A tryptophan, the largest of the amino acids, sits on a helix of our target, a HEPN domain-containing protein from Chloroflexota. Next to it comes a phenylalanine, then a run of small, polar and charged side chains. We approach this surface with an 88-residue helical minibinder. Every structure and binding outcome here is computed, and none has been measured.

Here is the target: MARALTPETRIKKARALIEDARKIEKPQSVGWAFFSYTANVKDNLRKAFELVKLINHSPATPEDVKADARAVIEEISQAEKEILGK

And here is the starting binder: SSADFSESEAFAVLERIDAAMNGDDSIVSEEEREDFRKMVENPSPEEREDGLRLFRKLLRFLEERGPKSERERRLKKLLEKLIRKLEA

Co-folded model of the target and the binder:
């Protein structure tokens, strides 16, 4: 029987995805390379969000873990701004 | 150099192409869609070559894997259309 990921593991994996997004090499040219770059950055950040989005709503999850999940959601938003601008 | 799209990377790009063509503003803004349209309909020489390389790589990805849904068959036809536009 497969076991569900723990909230702590989901947070760790989400932060790894954020770091992966930051490591994608930004293309020198605009155009199709940048279009593909944007797609891949957003996909990593979306996956990170999906891993953590429900943690804060879990009654059984300790408050310090919920606070970590909220921090990760802010980290996702900040990473998008820093990587893709605005 | 290599055919180096992971499945996840290929579908991330395909989803943005589809959204840009279908006008889904929740995924691709109006400004981004206009940039996409210009690159397809009035490309620079570099944009034309880069676009053909990208779309042909994505098309090969779908052909080698075999489209597994109506959505994937539609994406394949969309890529074929985009390639024809850039070749003209």
């Amino acid at each position: 029987m497969a076991r569900a990921l723990t909230p702590e593991t989901r947070i760790k994996k989400a932060r790894a995805l954020i770091e992966d997004a930051r490591k994608i090499e930004k293309p020198q040219s605009v155009g199709w390379a940048f279009f593909s770059y944007t797609a891949n950055v957003k996909d990593n950040l979306r996956k990170a969000f999906e891993l953590v989005k429900l943690i804060n709503h879990s009654p059984a999850t300790p408050e310090d873990v919920k606070a970590d999940a909220r921090a990760v959601i802010e980290e996702i938003s900040q990473a998008e701004k820093e990587i893709l601008g605005k | 150099s290599s055919a180096d799209f992971s499945e996840s990377e290929a579908f991330a790009v395909l989803e943005r192409i589809d959204a840009a063509m279908n006008g889904d503003d929740s995924i691709v803004s109006e400004e981004e869609r206009e940039d996409f349209r210009k690159m397809v309909e009035n490309p620079s020489p570099e944009e034309r070559e880069d676009g053909l390389r990208l779309f042909r790589k994505l098309l090969r990805f779908l052909e080698e894997r075999g489209p597994k849904s109506e959505r994937e068959r539609r994406l394949k036809k969309l890529l074929e259309k985009l390639i024809r536009k850039l070749e003209a």

The binder's first helix lies along the target from F35 to K47, while its second and third helices gather around that tryptophan, W32. We compare each design with the parent sequence, meaning the best binder so far. Substitutions always refer to the binder.

We begin with E9->D + E47->S. In the parent sequence, E9 on the first helix rests against the target's N40, and E47 on the third makes a backbone hydrogen bond to the target's W32. The design is predicted to bind far more weakly. S47 keeps the hydrogen bond, while the shorter D9 only grazes N40. Lost reach may matter, but we cannot divide the blame between the substitutions.

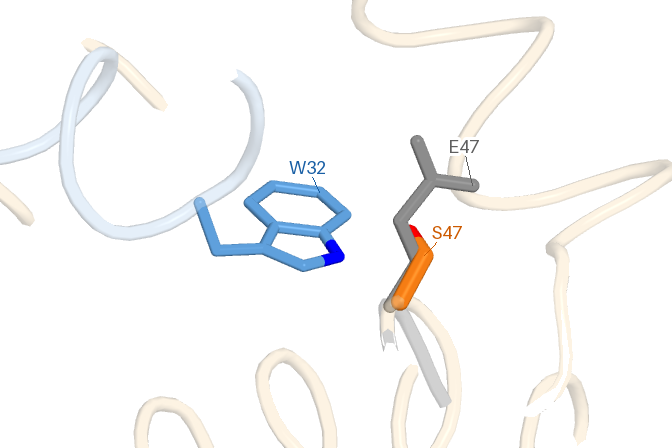
E47->S beside the target's W32, with the old side chain in gray, the new one in orange and target residues in blue. Here and below, any dashes link polar atoms that lie close in one sampled model; the description keeps to bonds found in a majority of the models.

Now take A12->E, where a small alanine on the first helix sits against the target's D43. Predicted binding is much weaker, and the binder finds no reliable placement. Glutamate probably brings too much bulk, along with a negative charge beside an aspartate.

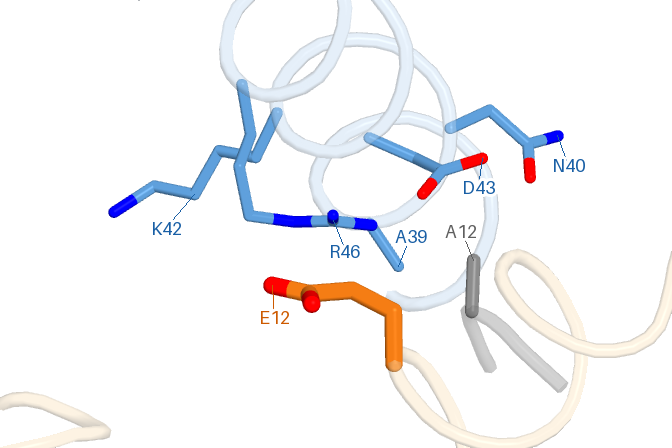
A12->E among the target's A39, N40, K42, D43 and R46.

One turn along is R16->I. The arginine lies across the target's F35, A39 and K42, close to that lysine's positive charge. This design is predicted to bind far more weakly. I16 still meets F35 and A39, and the binder's V13 gains A39, but its E9 loses N40 and its I17 loses F35. The charge repulsion is gone, yet the branched side chain seems to change how the helix sits.

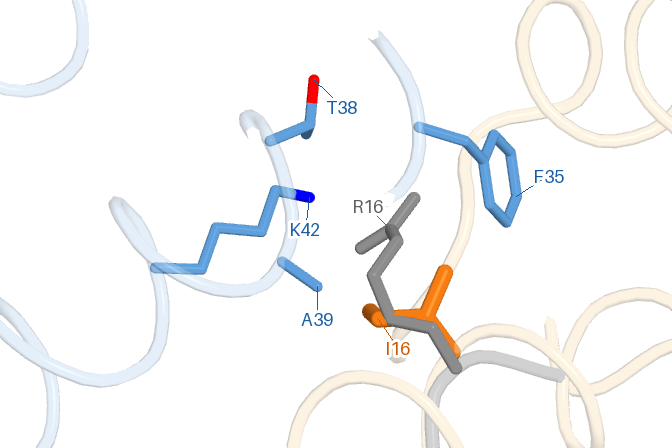
R16->I with the target's F35, T38, A39 and K42.

On the third helix we try E46->F + E47->V. E46 has no lasting contact with the target, and E47 has its backbone bond to W32. The pair is expected to weaken binding greatly, and no dependable complex emerges. Two charged residues have become hydrophobic at once, and we cannot tell which matters.

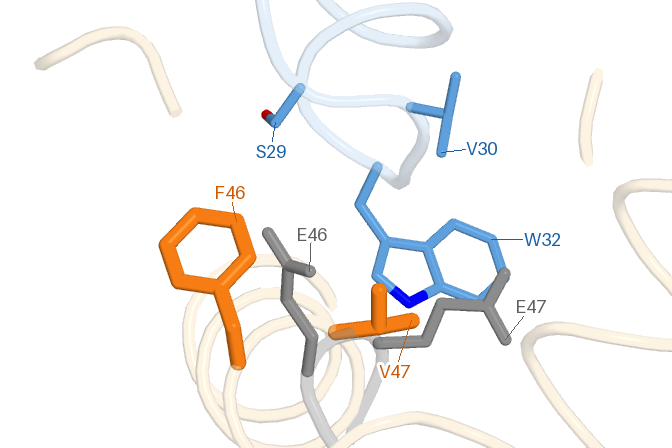
E46->F + E47->V near the target's S29, V30 and W32.

V13->I adds one carbon to a first-helix valine that touches the target's S36. The design is predicted to bind about as tightly as the parent sequence, which we keep. I13 reaches both S36 and A39, so there appears to be room for it, though the added contact brings no clear benefit.

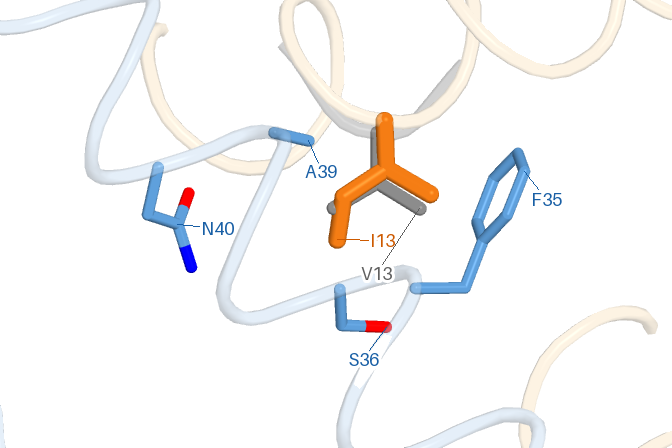
V13->I facing the target's F35, S36, A39 and N40.

Next comes E9->K + L54->I. E9 touches the target's N40, and L54, on the third helix, leans on its W32. The prediction is weaker binding. Yet K9 keeps N40, forms a salt bridge with D43 and hydrogen-bonds to N44, while I54 stays on W32. The lysine's nearness to the target's K47 could offset those gains, or isoleucine could fit the tryptophan less well.

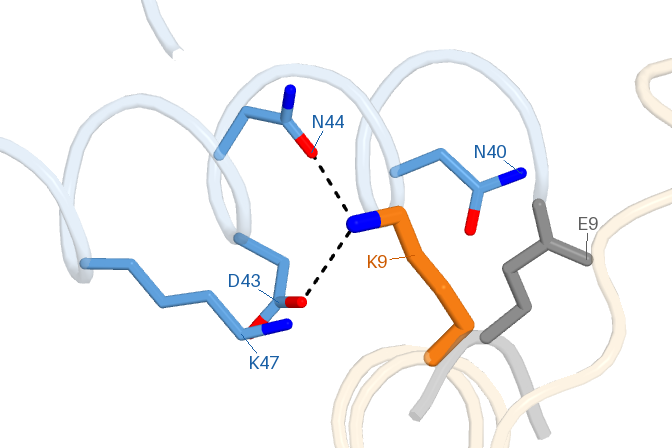
E9->K with the target's N40, D43, N44 and K47.

E9->V changes that same glutamate against N40, this time alone. The design is predicted to bind more weakly. V9 still touches N40, and the binder's V13 picks up A39, so the contacts offer little explanation. Perhaps this polar patch suits glutamate's combination of length and charge.

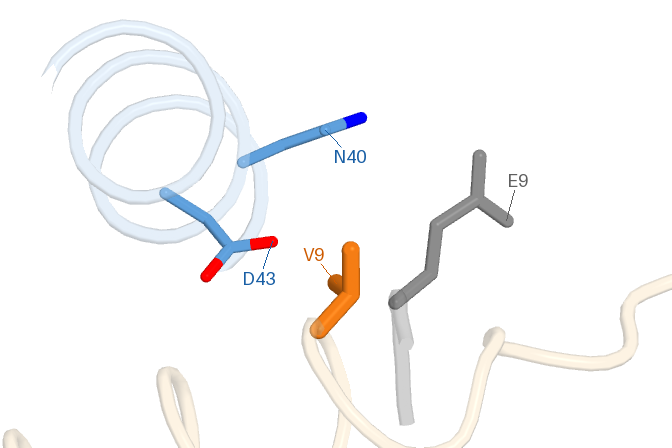
E9->V beside the target's N40 and D43.

With A12->F + D50->S, we alter the alanine against the target's D43 and a third-helix aspartate against its W32. Modelled binding is far weaker, with no trustworthy arrangement of the two chains. A phenyl ring may not fit where a methyl group sat, although the change at 50 could also contribute.

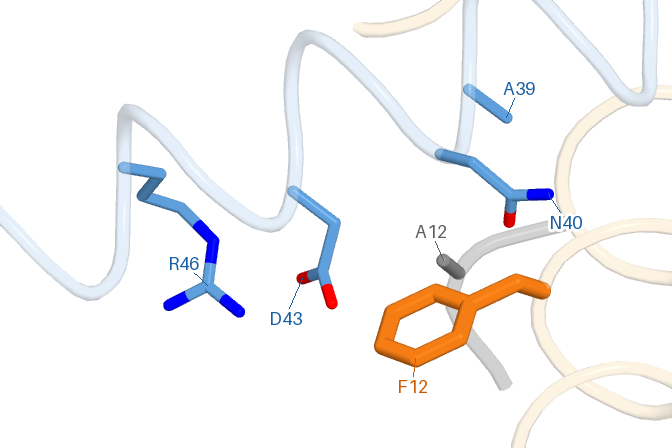
A12->F among the target's A39, N40, D43 and R46.

E47->Y puts an aromatic ring on the residue whose backbone bonds to the target's W32. This design is predicted to bind much more weakly, and its position on the target is uncertain. Tyrosine has the same backbone groups as glutamate, so the ring itself may be hard to accommodate here.

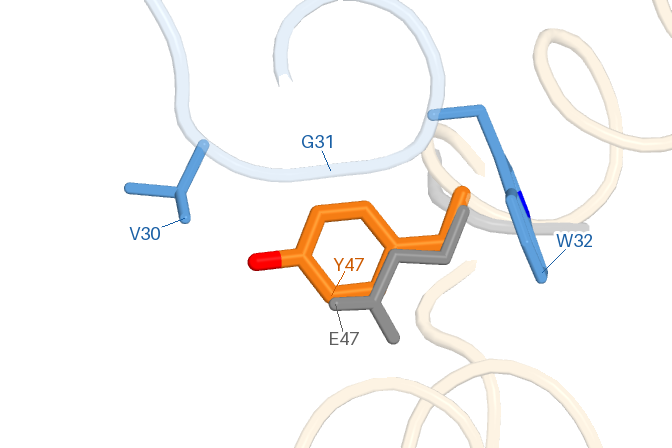
E47->Y near the target's V30, G31 and W32.

We move to the second helix for F36->L. The phenylalanine touches the target's aromatic pair, W32 and F35. With leucine, the binder is expected to bind more weakly. L36 still reaches both, but a smaller side chain without a flat face probably covers them less well.

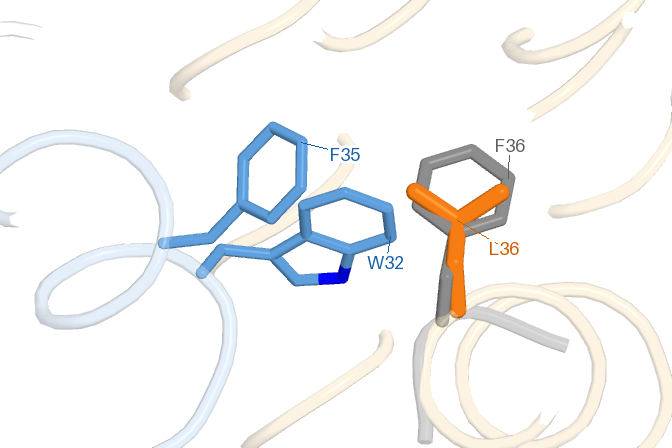
F36->L against the target's W32 and F35.

A12->Y returns us to the alanine facing the target's D43, with no other substitution. The design is predicted to bind far more weakly and has no convincing docked position. Glutamate, phenylalanine and tyrosine differ in chemistry but all outsize alanine, which suggests that space is the constraint.

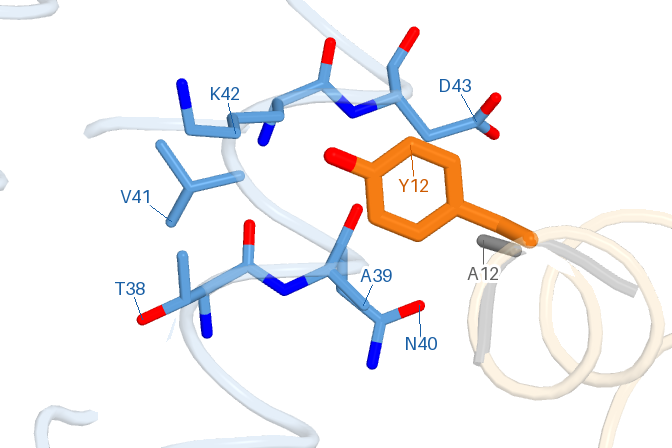
A12->Y, laid onto the earlier design's pose, with the target's T38, A39, N40, V41, K42 and D43.

F55->Y adds a hydroxyl to a third-helix phenylalanine that presses against the target's W32. Computed binding becomes much weaker, and the complex cannot be placed with confidence. A likely reason is that the hydroxyl enters a tight, nonpolar space with no hydrogen-bonding partner.

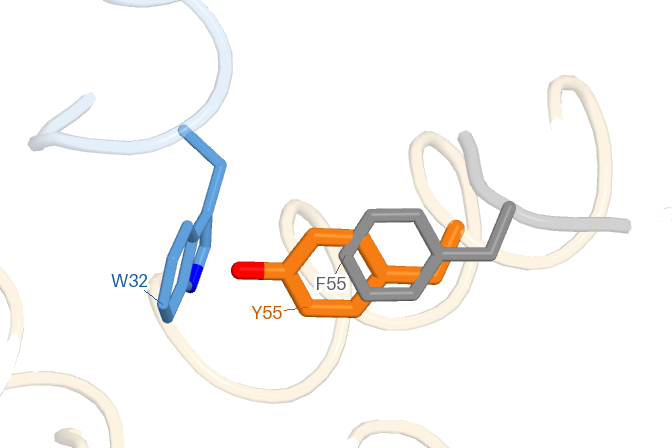
F55->Y beside the target's W32.

In V13->D, the valine against the target's S36 becomes an acid. We get a prediction of far weaker binding and no credible pose. Since isoleucine is tolerated here, the trouble is probably the cost of shielding a charge from water between the helices.

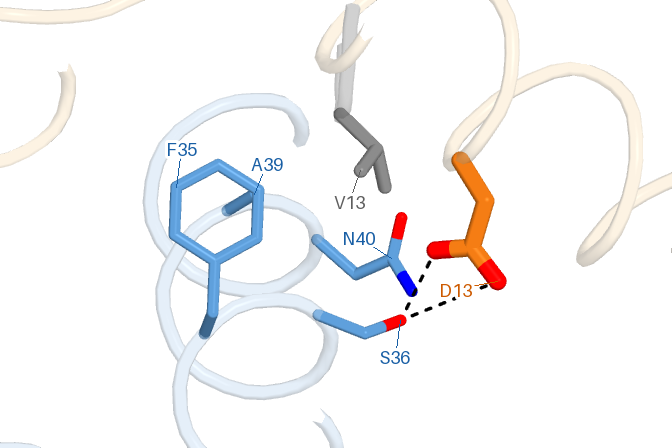
V13->D facing the target's F35, S36, A39 and N40.

Consider N22->T + E47->I. N22, on the first helix, makes no persistent target contact, while E47 has the backbone bond to the target's W32. The design is predicted to bind more tightly, and it becomes the parent sequence. T22 also stays clear of the target, and I47 keeps the bond, so the contacts do not explain the gain. Isoleucine may suit the tryptophan's surroundings, but the similar valine appeared in a much weaker design, and threonine could be acting through the binder's fold. Neither substitution can be credited alone.

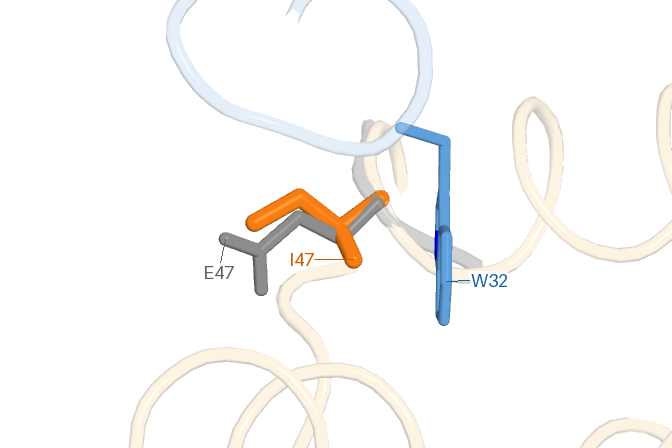
E47->I beside the target's W32.

On this new parent sequence we make M39->Y + L54->T. M39, on the second helix, touches the target's G31 and W32, and L54 also meets W32. Binding is predicted to be far weaker, with no settled placement. Tyrosine may crowd the site, or the small, polar threonine may leave the tryptophan poorly covered.

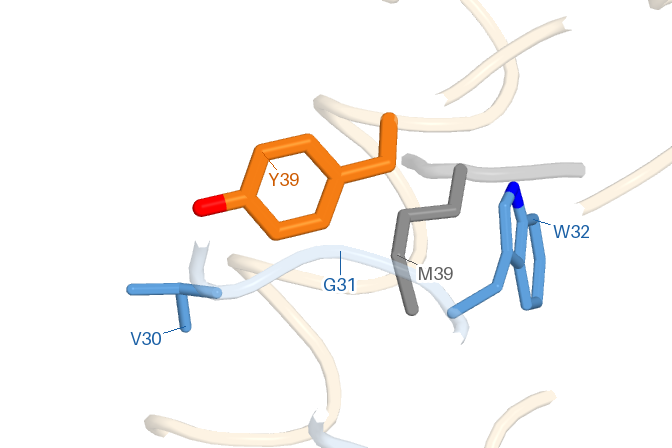
M39->Y near the target's V30, G31 and W32.

R16->H replaces the arginine that spans the target's F35, A39 and like-charged K42. This design is predicted to bind more tightly, and we carry it forward. H16 retains F35 and A39. Elsewhere on the binder, A12 gains contact with N40, E15 forms a salt bridge with R46, and the backbone of I27, in a loop, hydrogen-bonds to K42. Isoleucine also removed the positive charge, so relief from repulsion cannot be the whole story. Histidine's flat, mostly neutral ring probably fits beside F35 in a way that isoleucine does not.

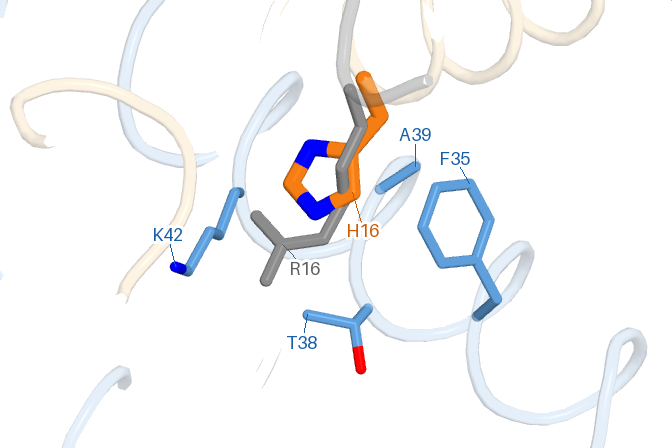
R16->H with the target's F35, T38, A39 and K42.

That makes R16->H + N22->T + E47->I our best design overall. It has a confidently modelled interface and is predicted to bind far more tightly than the starting binder.

Here is its sequence: SSADFSESEAFAVLEHIDAAMTGDDSIVSEEEREDFRKMVENPSPEIREDGLRLFRKLLRFLEERGPKSERERRLKKLLEKLIRKLEA

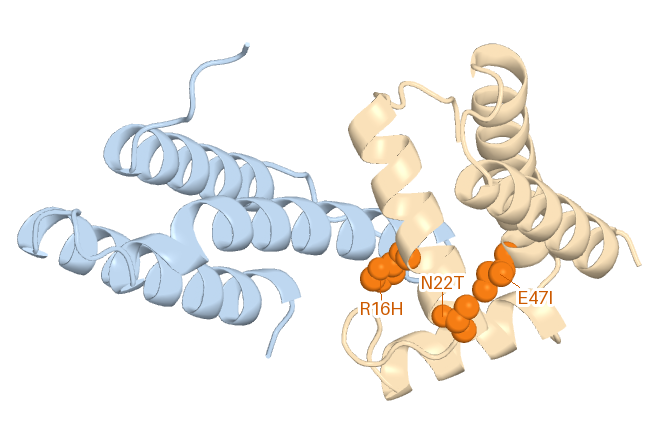
The final complex, with the target in pale blue, the binder in pale orange and the side chains that differ from the start as orange spheres.

So what does this target want? The predictions favor a close, hydrophobic enclosure for its W32, formed by the binder's F36, M39, V40, L54 and F55, with a backbone hydrogen bond from position 47. They prefer phenylalanine to leucine at 36 and to tyrosine at 55, and no design that changes 39 or 54 improves. At 47 they favor isoleucine, at least alongside T22, and disfavor tyrosine.

Along the binder's first helix, they favor glutamate at 9, a residue as small as alanine at 12, valine or isoleucine at 13, and histidine at 16, next to I17 on the target's F35. The target's basic residues find polar partners in the final model: K47 with the binder's S8, R46 with E15, and K42 with E32 and the backbone of I27, although none of those binder positions was varied. The predictions argue against bulk at 12, an acid at 13 and isoleucine at 16, and against assuming that an extra contact means a better fit.